# Editing a minibinder against a bacterial polyketide cyclase

The target is a bacterial polyketide cyclase, or possibly a single domain of it. The site of interest combines a helical surface, carrying both nonpolar and charged side chains, with neighbouring loops and a short stretch of strand.

Target sequence: MATLRREIPVAAGAASVWQKLRDFGAVHTKVAPGFLTDLKMDKGDRILTFFNGMVARERLVTSDDETCRLVYSVVEGQASHYNAAVQVFPEGDGSRMVWTIDLLPNELAPAIGGMMDEAVKVMRKVLAE

The starting design is a 63-residue minibinder that meets this site mainly through its second helix.

Starting sequence: SLELIDLKELLKIFDKFEKDFKEKYKDKFPSEKKINKMMDKIKLVRTYFMLEVKEYNKEVEEQ

All structures and binding effects here come from computation, not from measurement. Each round makes an edit to the parent, meaning the best design so far, and the edit is carried forward only if it improves predicted binding.

## Round 1: L51I

Problem: The binder's Leu51, in helix 2, rests against the target's Phe51, Gly114, Met115 and Glu118. After L51I, does the binder attach better than before?

Solution: No, it is predicted to attach less well. The variant has no reliable modelled placement, so its contacts are unknown. Isoleucine branches closer to the backbone than leucine, which may suit both the helix and this surface less well.

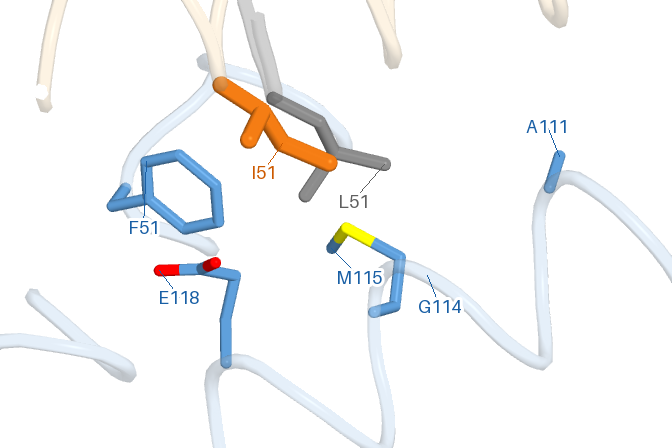
L51I beside the target's Phe51, Gly114, Met115 and Glu118, with the old side chain in gray, the new one in orange and target residues in blue. Throughout, dashed lines are the polar contacts of just the one model drawn; a bond that most other predictions lack is treated as absent in the text.

## Round 2: L51M

Problem: L51M gives the same position, facing the target's Phe51 and Met115, a longer, unbranched side chain. How does this binder compare with the parent?

Solution: Its computed binding is worse, and its position on the target is again uncertain. Both replacements are hydrophobic, so leucine's particular shape probably matters as well as its nonpolar character.

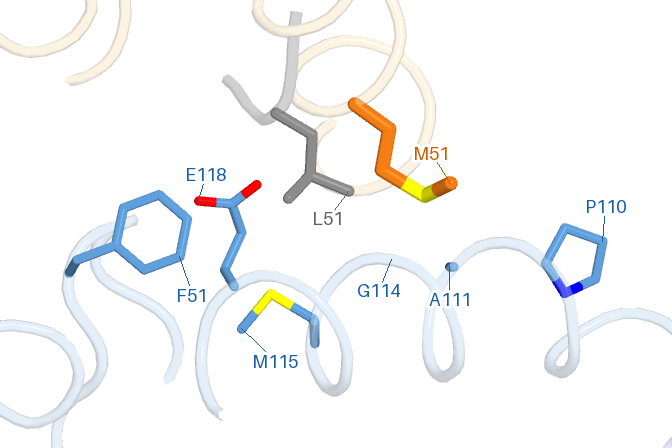
L51M with the target's Phe51, Gly114, Met115 and Glu118.

## Round 3: L44Y

Problem: Leu44, in the binder's helix 2, lies against the target's Leu108. Judge the L44Y variant: does binding drop?

Solution: Yes, predicted binding drops. No dependable picture of the complex emerges, but tyrosine's rigid ring and polar hydroxyl may be hard to accommodate where leucine met leucine.

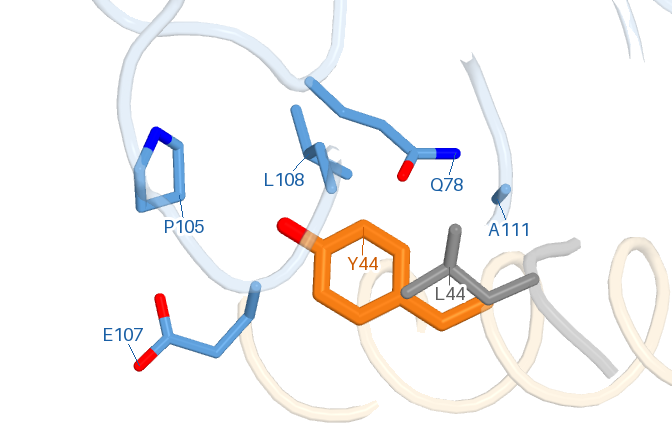
L44Y near the target's Gln78, Glu107, Leu108 and Ala111.

## Round 4: K58D

Problem: Lys58, late in the binder's helix 2, sits near the target's Lys121, which is also positive. True or false: with K58D, the binder no longer binds as well as the parent.

Solution: False; it is predicted to bind better. Asp58 forms a salt bridge with Lys121, although it also lies near the target's negative Glu118. Turning repulsion into attraction at Lys121 appears to outweigh that cost. K58D is carried forward.

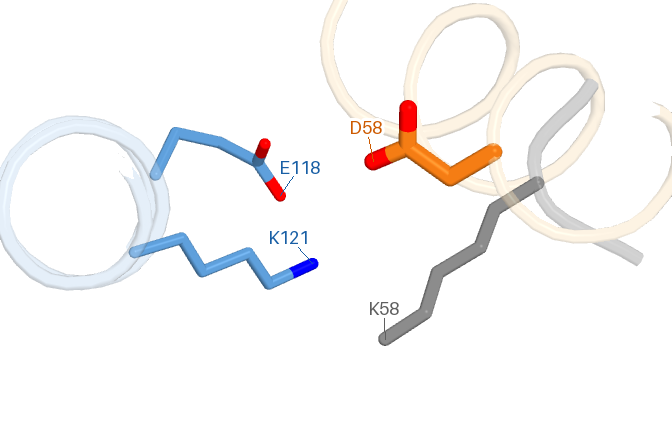
K58D with the target's Glu118 and Lys121.

## Round 5: Y48N

Problem: The binder's Tyr48, in helix 2, covers the target's Pro110 and Ala111. Does Y48N make the binder attach better?

Solution: No, the modelled attachment is weaker. Asn48 only grazes those residues, and the binder's Thr47 loses its hydrogen bond to the target's Asn52, while its Leu11 gains contact with the target's Gly53. A small polar amide probably cannot replace the broad face that an aromatic ring offers proline.

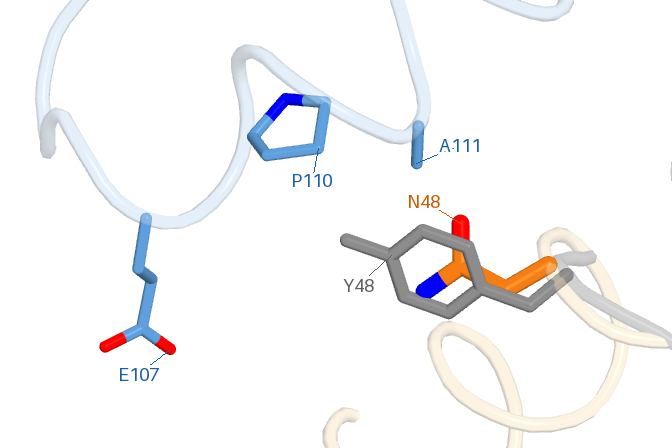
Y48N beside the target's Glu107, Pro110 and Ala111.

## Round 6: E55D

Problem: Glu55, in the binder's helix 2, makes a salt bridge with the target's Lys121 but is close to its like-charged Glu118. Following E55D, how does binding compare with the parent's?

Solution: It is predicted to be comparable, so Glu55 stays. The shorter aspartate keeps both the attraction and the repulsion, which likely leaves the balance unchanged.

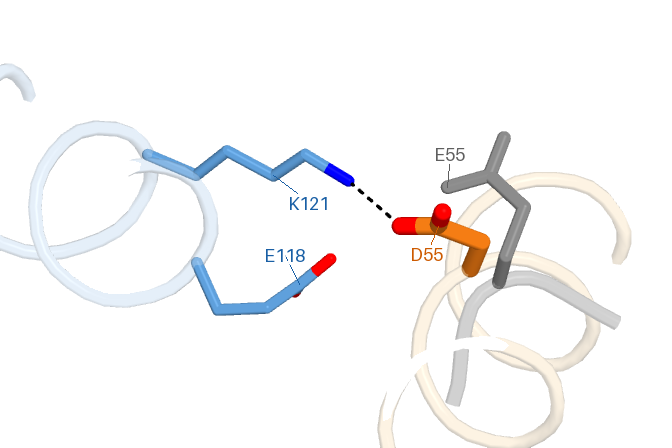
E55D with the target's Glu118 and Lys121.

## Round 7: D40N

Problem: The binder's Asp40, in helix 2, touches the target's Gln78 and hydrogen-bonds to it through the binder backbone. Does binding drop with D40N?

Solution: No, computed binding holds steady, and the parent is unchanged. Asn40 makes little contact with Gln78, and the binder's Lys43 loses its contact with the target's Met54. These interactions seem to contribute little.

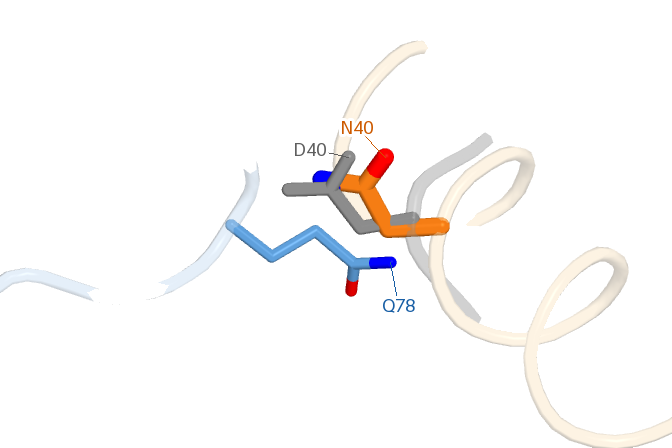
D40N next to the target's Gln78.

## Round 8: K54Y

Problem: Lys54, in the binder's helix 2, lies along the target's Phe51 and Glu118, forming a salt bridge with the latter. True or false: K54Y leaves the binder weaker than the parent.

Solution: True, it is expected to bind less well. Tyr54 still touches both residues and reaches the target's Phe35, while the binder's Leu11 picks up the target's Gly53. However, the salt bridge to Glu118 disappears, as does the one from the binder's Asp58 to the target's Lys121. The added packing apparently cannot repay the lost charge pairing.

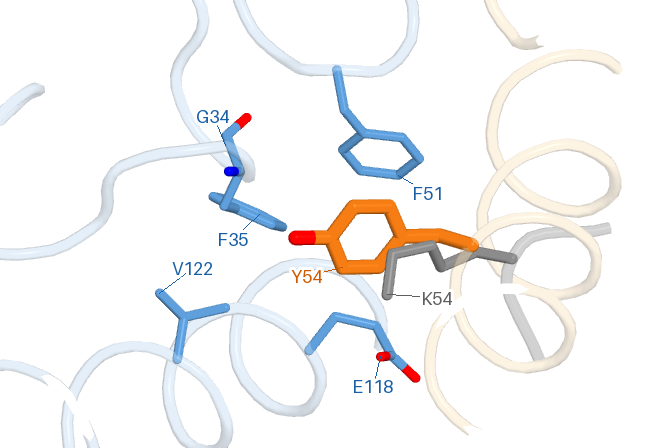
K54Y among the target's Phe35, Phe51, Glu118 and Val122.

## Round 9: D40G

Problem: The binder's Asp40 meets the target's Gln78 through packing and a backbone hydrogen bond. D40G removes its side chain altogether. Does the binder attach better afterwards?

Solution: No, it is predicted to attach about as before, so Asp40 remains. Gly40 gives up the packing but keeps the hydrogen bond. Together with D40N, this suggests that the side chain here matters little.

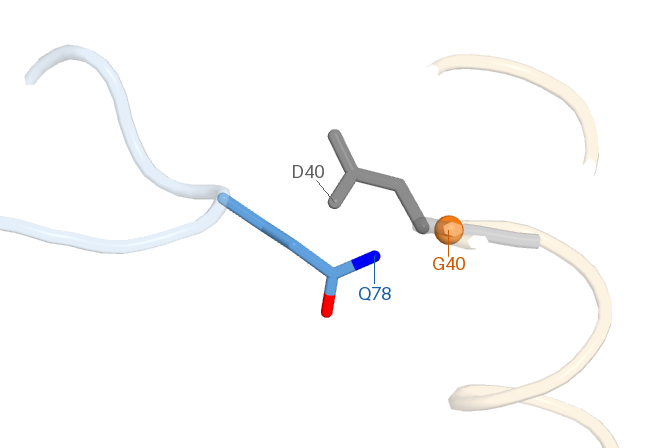
D40G next to the target's Gln78.

## Round 10: K34A

Problem: The binder's Lys34, early in helix 2, has no persistent contact with the target. How does the K34A variant compare with the parent?

Solution: Its modelled binding is similar, and the edit is not kept. Ala34 does not engage the target either, as one would expect of a position outside the interface.

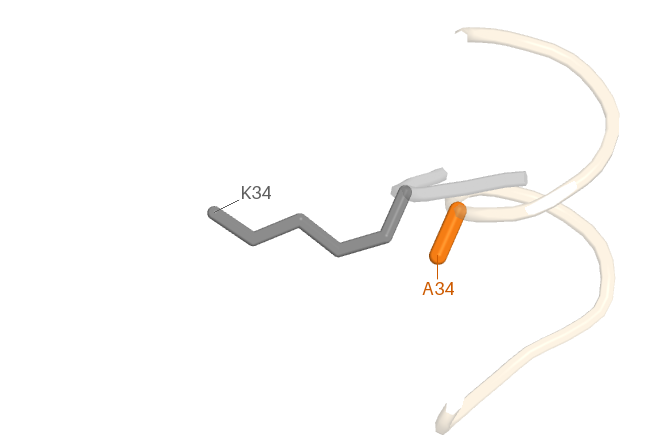
K34A, with no target residue close enough to be drawn.

## Round 11: Y48V

Problem: Y48V replaces the binder's ring over the target's Pro110 and Ala111 with a small, branched, nonpolar group. Judge this variant: does binding fall?

Solution: Yes, it falls in the prediction. Val48 reaches Ala111 but not Pro110. New contacts from the binder's Leu11, Leu44 and Thr47 to the target's Gly53, Gln78 and Ala111, respectively, do not compensate. With both asparagine and valine falling short, tyrosine's reach across Pro110 looks important.

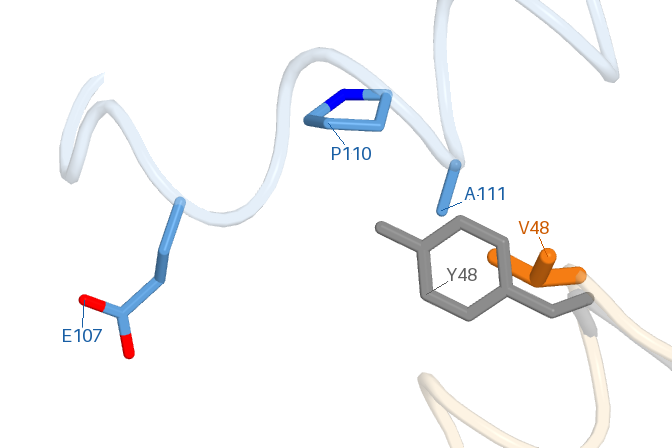
Y48V beside the target's Glu107, Pro110 and Ala111.

## Round 12: T47F

Problem: Thr47, in the binder's helix 2, hydrogen-bonds to the target's Asn52 and sits against its Met115. True or false: with T47F, the binder falls behind the parent.

Solution: True, and the predicted loss is large. The binder cannot be placed on the target with any confidence. Phenylalanine has no hydroxyl for the hydrogen bond, and its ring is probably too bulky for this central spot.

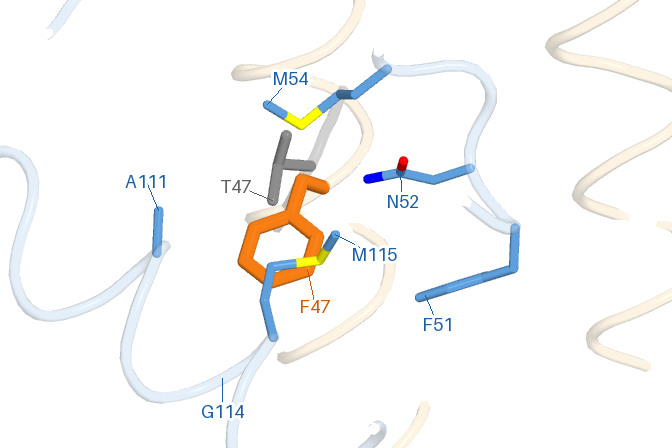
T47F among the target's Phe51, Asn52, Met54 and Met115.

## Round 13: L11N

Problem: Leu11, in the binder's helix 1, leans on Asn52 in a target loop. After L11N, does the binder attach better than before?

Solution: Yes, it is predicted to attach far better. Asn11 keeps the Asn52 contact and hydrogen-bonds to the backbone of the target's Phe51 and Gly53. Elsewhere, the binder's Arg46 gains contact with the target's Met54, and its Asp40 stops packing against the target's Gln78. The amide likely satisfies exposed backbone groups that leucine cannot bond with. L11N joins K58D in the parent.

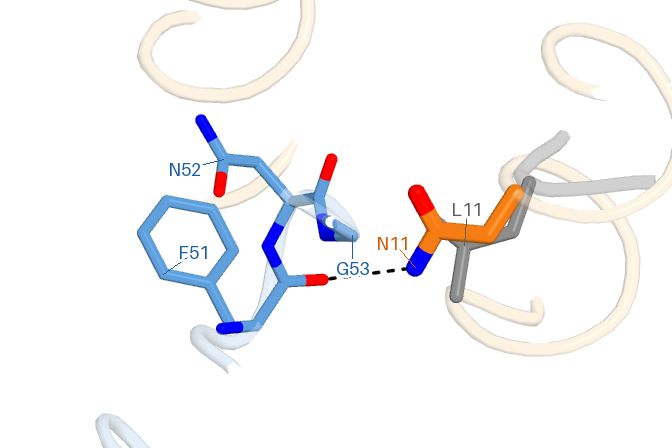
L11N with the target's Phe51, Asn52 and Gly53.

## Round 14: L7I

Problem: The binder's Leu7, in helix 1, just brushes the target's Phe51. Following L7I, how does the binder compare with the parent?

Solution: Computed binding is comparable, so Leu7 stays. Ile7 touches Phe51 just as lightly, and the binder's Asp40 regains its packing against the target's Gln78. So marginal a contact with Phe51 probably does not distinguish between the isomers.

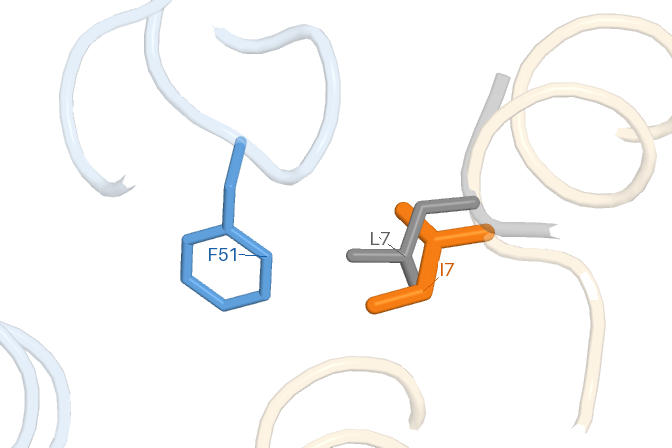
L7I near the target's Phe51.

## Round 15: L44M

Problem: L44M puts a flexible, nonpolar chain where the binder's Leu44 meets the target's Leu108. Does binding drop?

Solution: No, it is expected to hold steady, and the parent keeps Leu44. Met44 preserves the Leu108 contact. Set beside L44Y, this suggests that the spot accepts a pliable chain more readily than a bulky ring.

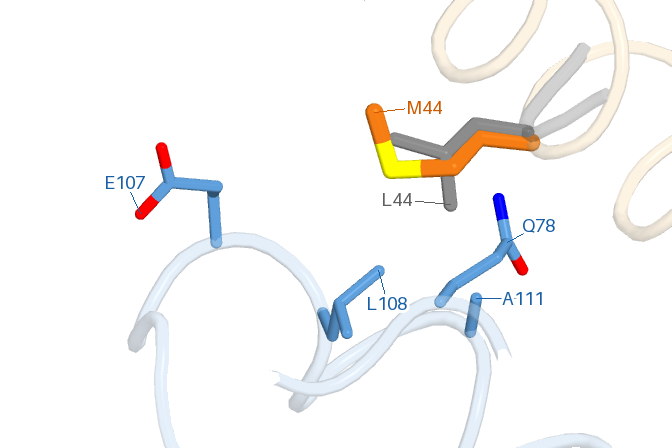
L44M near the target's Gln78, Glu107, Leu108 and Ala111.

## Round 16: E55K

Problem: The binder's Glu55 pairs with the target's Lys121 while lying near its negative Glu118. True or false: with E55K, the binder no longer binds as well as the parent.

Solution: False; predicted binding improves. Lys55 has only slight contact with either residue, so no new salt bridge explains the gain. Relief of repulsion from Glu118, which E55D did not offer, is a plausible reason, especially as the binder's Asp58 already pairs with Lys121. E55K is carried forward.

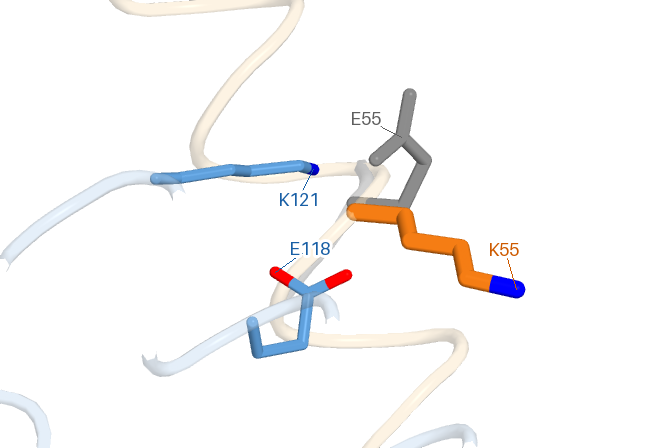
E55K with the target's Glu118 and Lys121.

## Round 17: N11D

Problem: The binder's Asn11 touches the target's Asn52 and hydrogen-bonds to the backbone of its Phe51 and Gly53. N11D swaps the amide for a carboxylate of similar shape. Does the binder attach better?

Solution: No, it is predicted to attach less well, so Asn11 stays. Asp11 keeps the Asn52 contact and the Gly53 bond but loses the bond to Phe51. The binder's Asp40 regains packing with the target's Gln78, and its Tyr48 bonds to the backbone of the target's Ala111, without making up the difference. Asparagine both donates and accepts hydrogen bonds, whereas charged aspartate only accepts, which likely explains the loss.

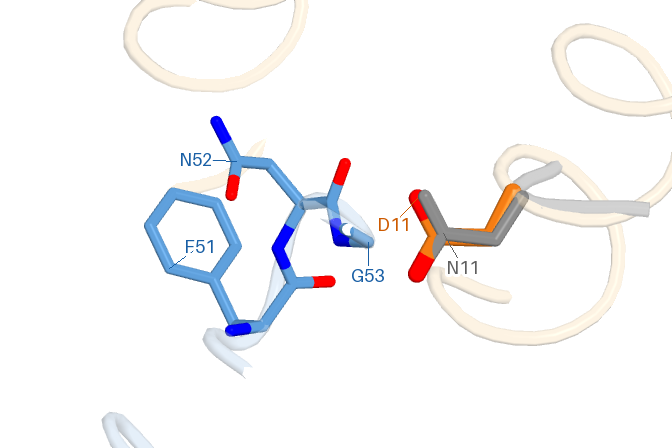
N11D with the target's Phe51, Asn52 and Gly53.

## The final design

The best design overall is L11N+E55K+K58D. It is predicted to bind far better than the start, and its interface is modelled with confidence.

Final sequence: SLELIDLKELNKIFDKFEKDFKEKYKDKFPSEKKINKMMDKIKLVRTYFMLEVKKYNDEVEEQ

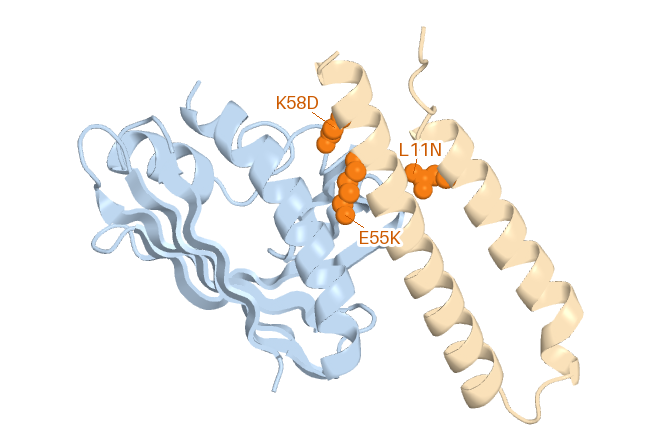
The whole final complex, with the target in pale blue, the binder in pale orange and the side chains that differ from the start as orange spheres.

## What this target wants from a binder

The predictions favour a closely fitted centre on binder helix 2. Position 47 suits a small, hydrogen-bonding threonine against the target's Asn52 and Met115. Position 48 suits a tyrosine spanning the target's Pro110 and Ala111, and position 51 a leucine against its Phe51, Gly114 and Met115. Leucine or methionine serves at position 44.

On helix 1, the largest computed gain comes from asparagine at position 11, whose amide can bond with the target backbone on either side of Asn52.

Around the target's Glu118 and Lys121, the favoured binder has Lys54 to pair with the glutamate, Asp58 to pair with the lysine, and lysine in place of an acid at position 55.

The predictions argue against bulky rings at binder positions 44 and 47, small side chains at 48, even close substitutes for leucine at 51, trading the charge at 54 for a ring, and leucine or aspartate at 11. Positions 7, 34 and 40 tolerate the edits tried, with no expected gain in binding.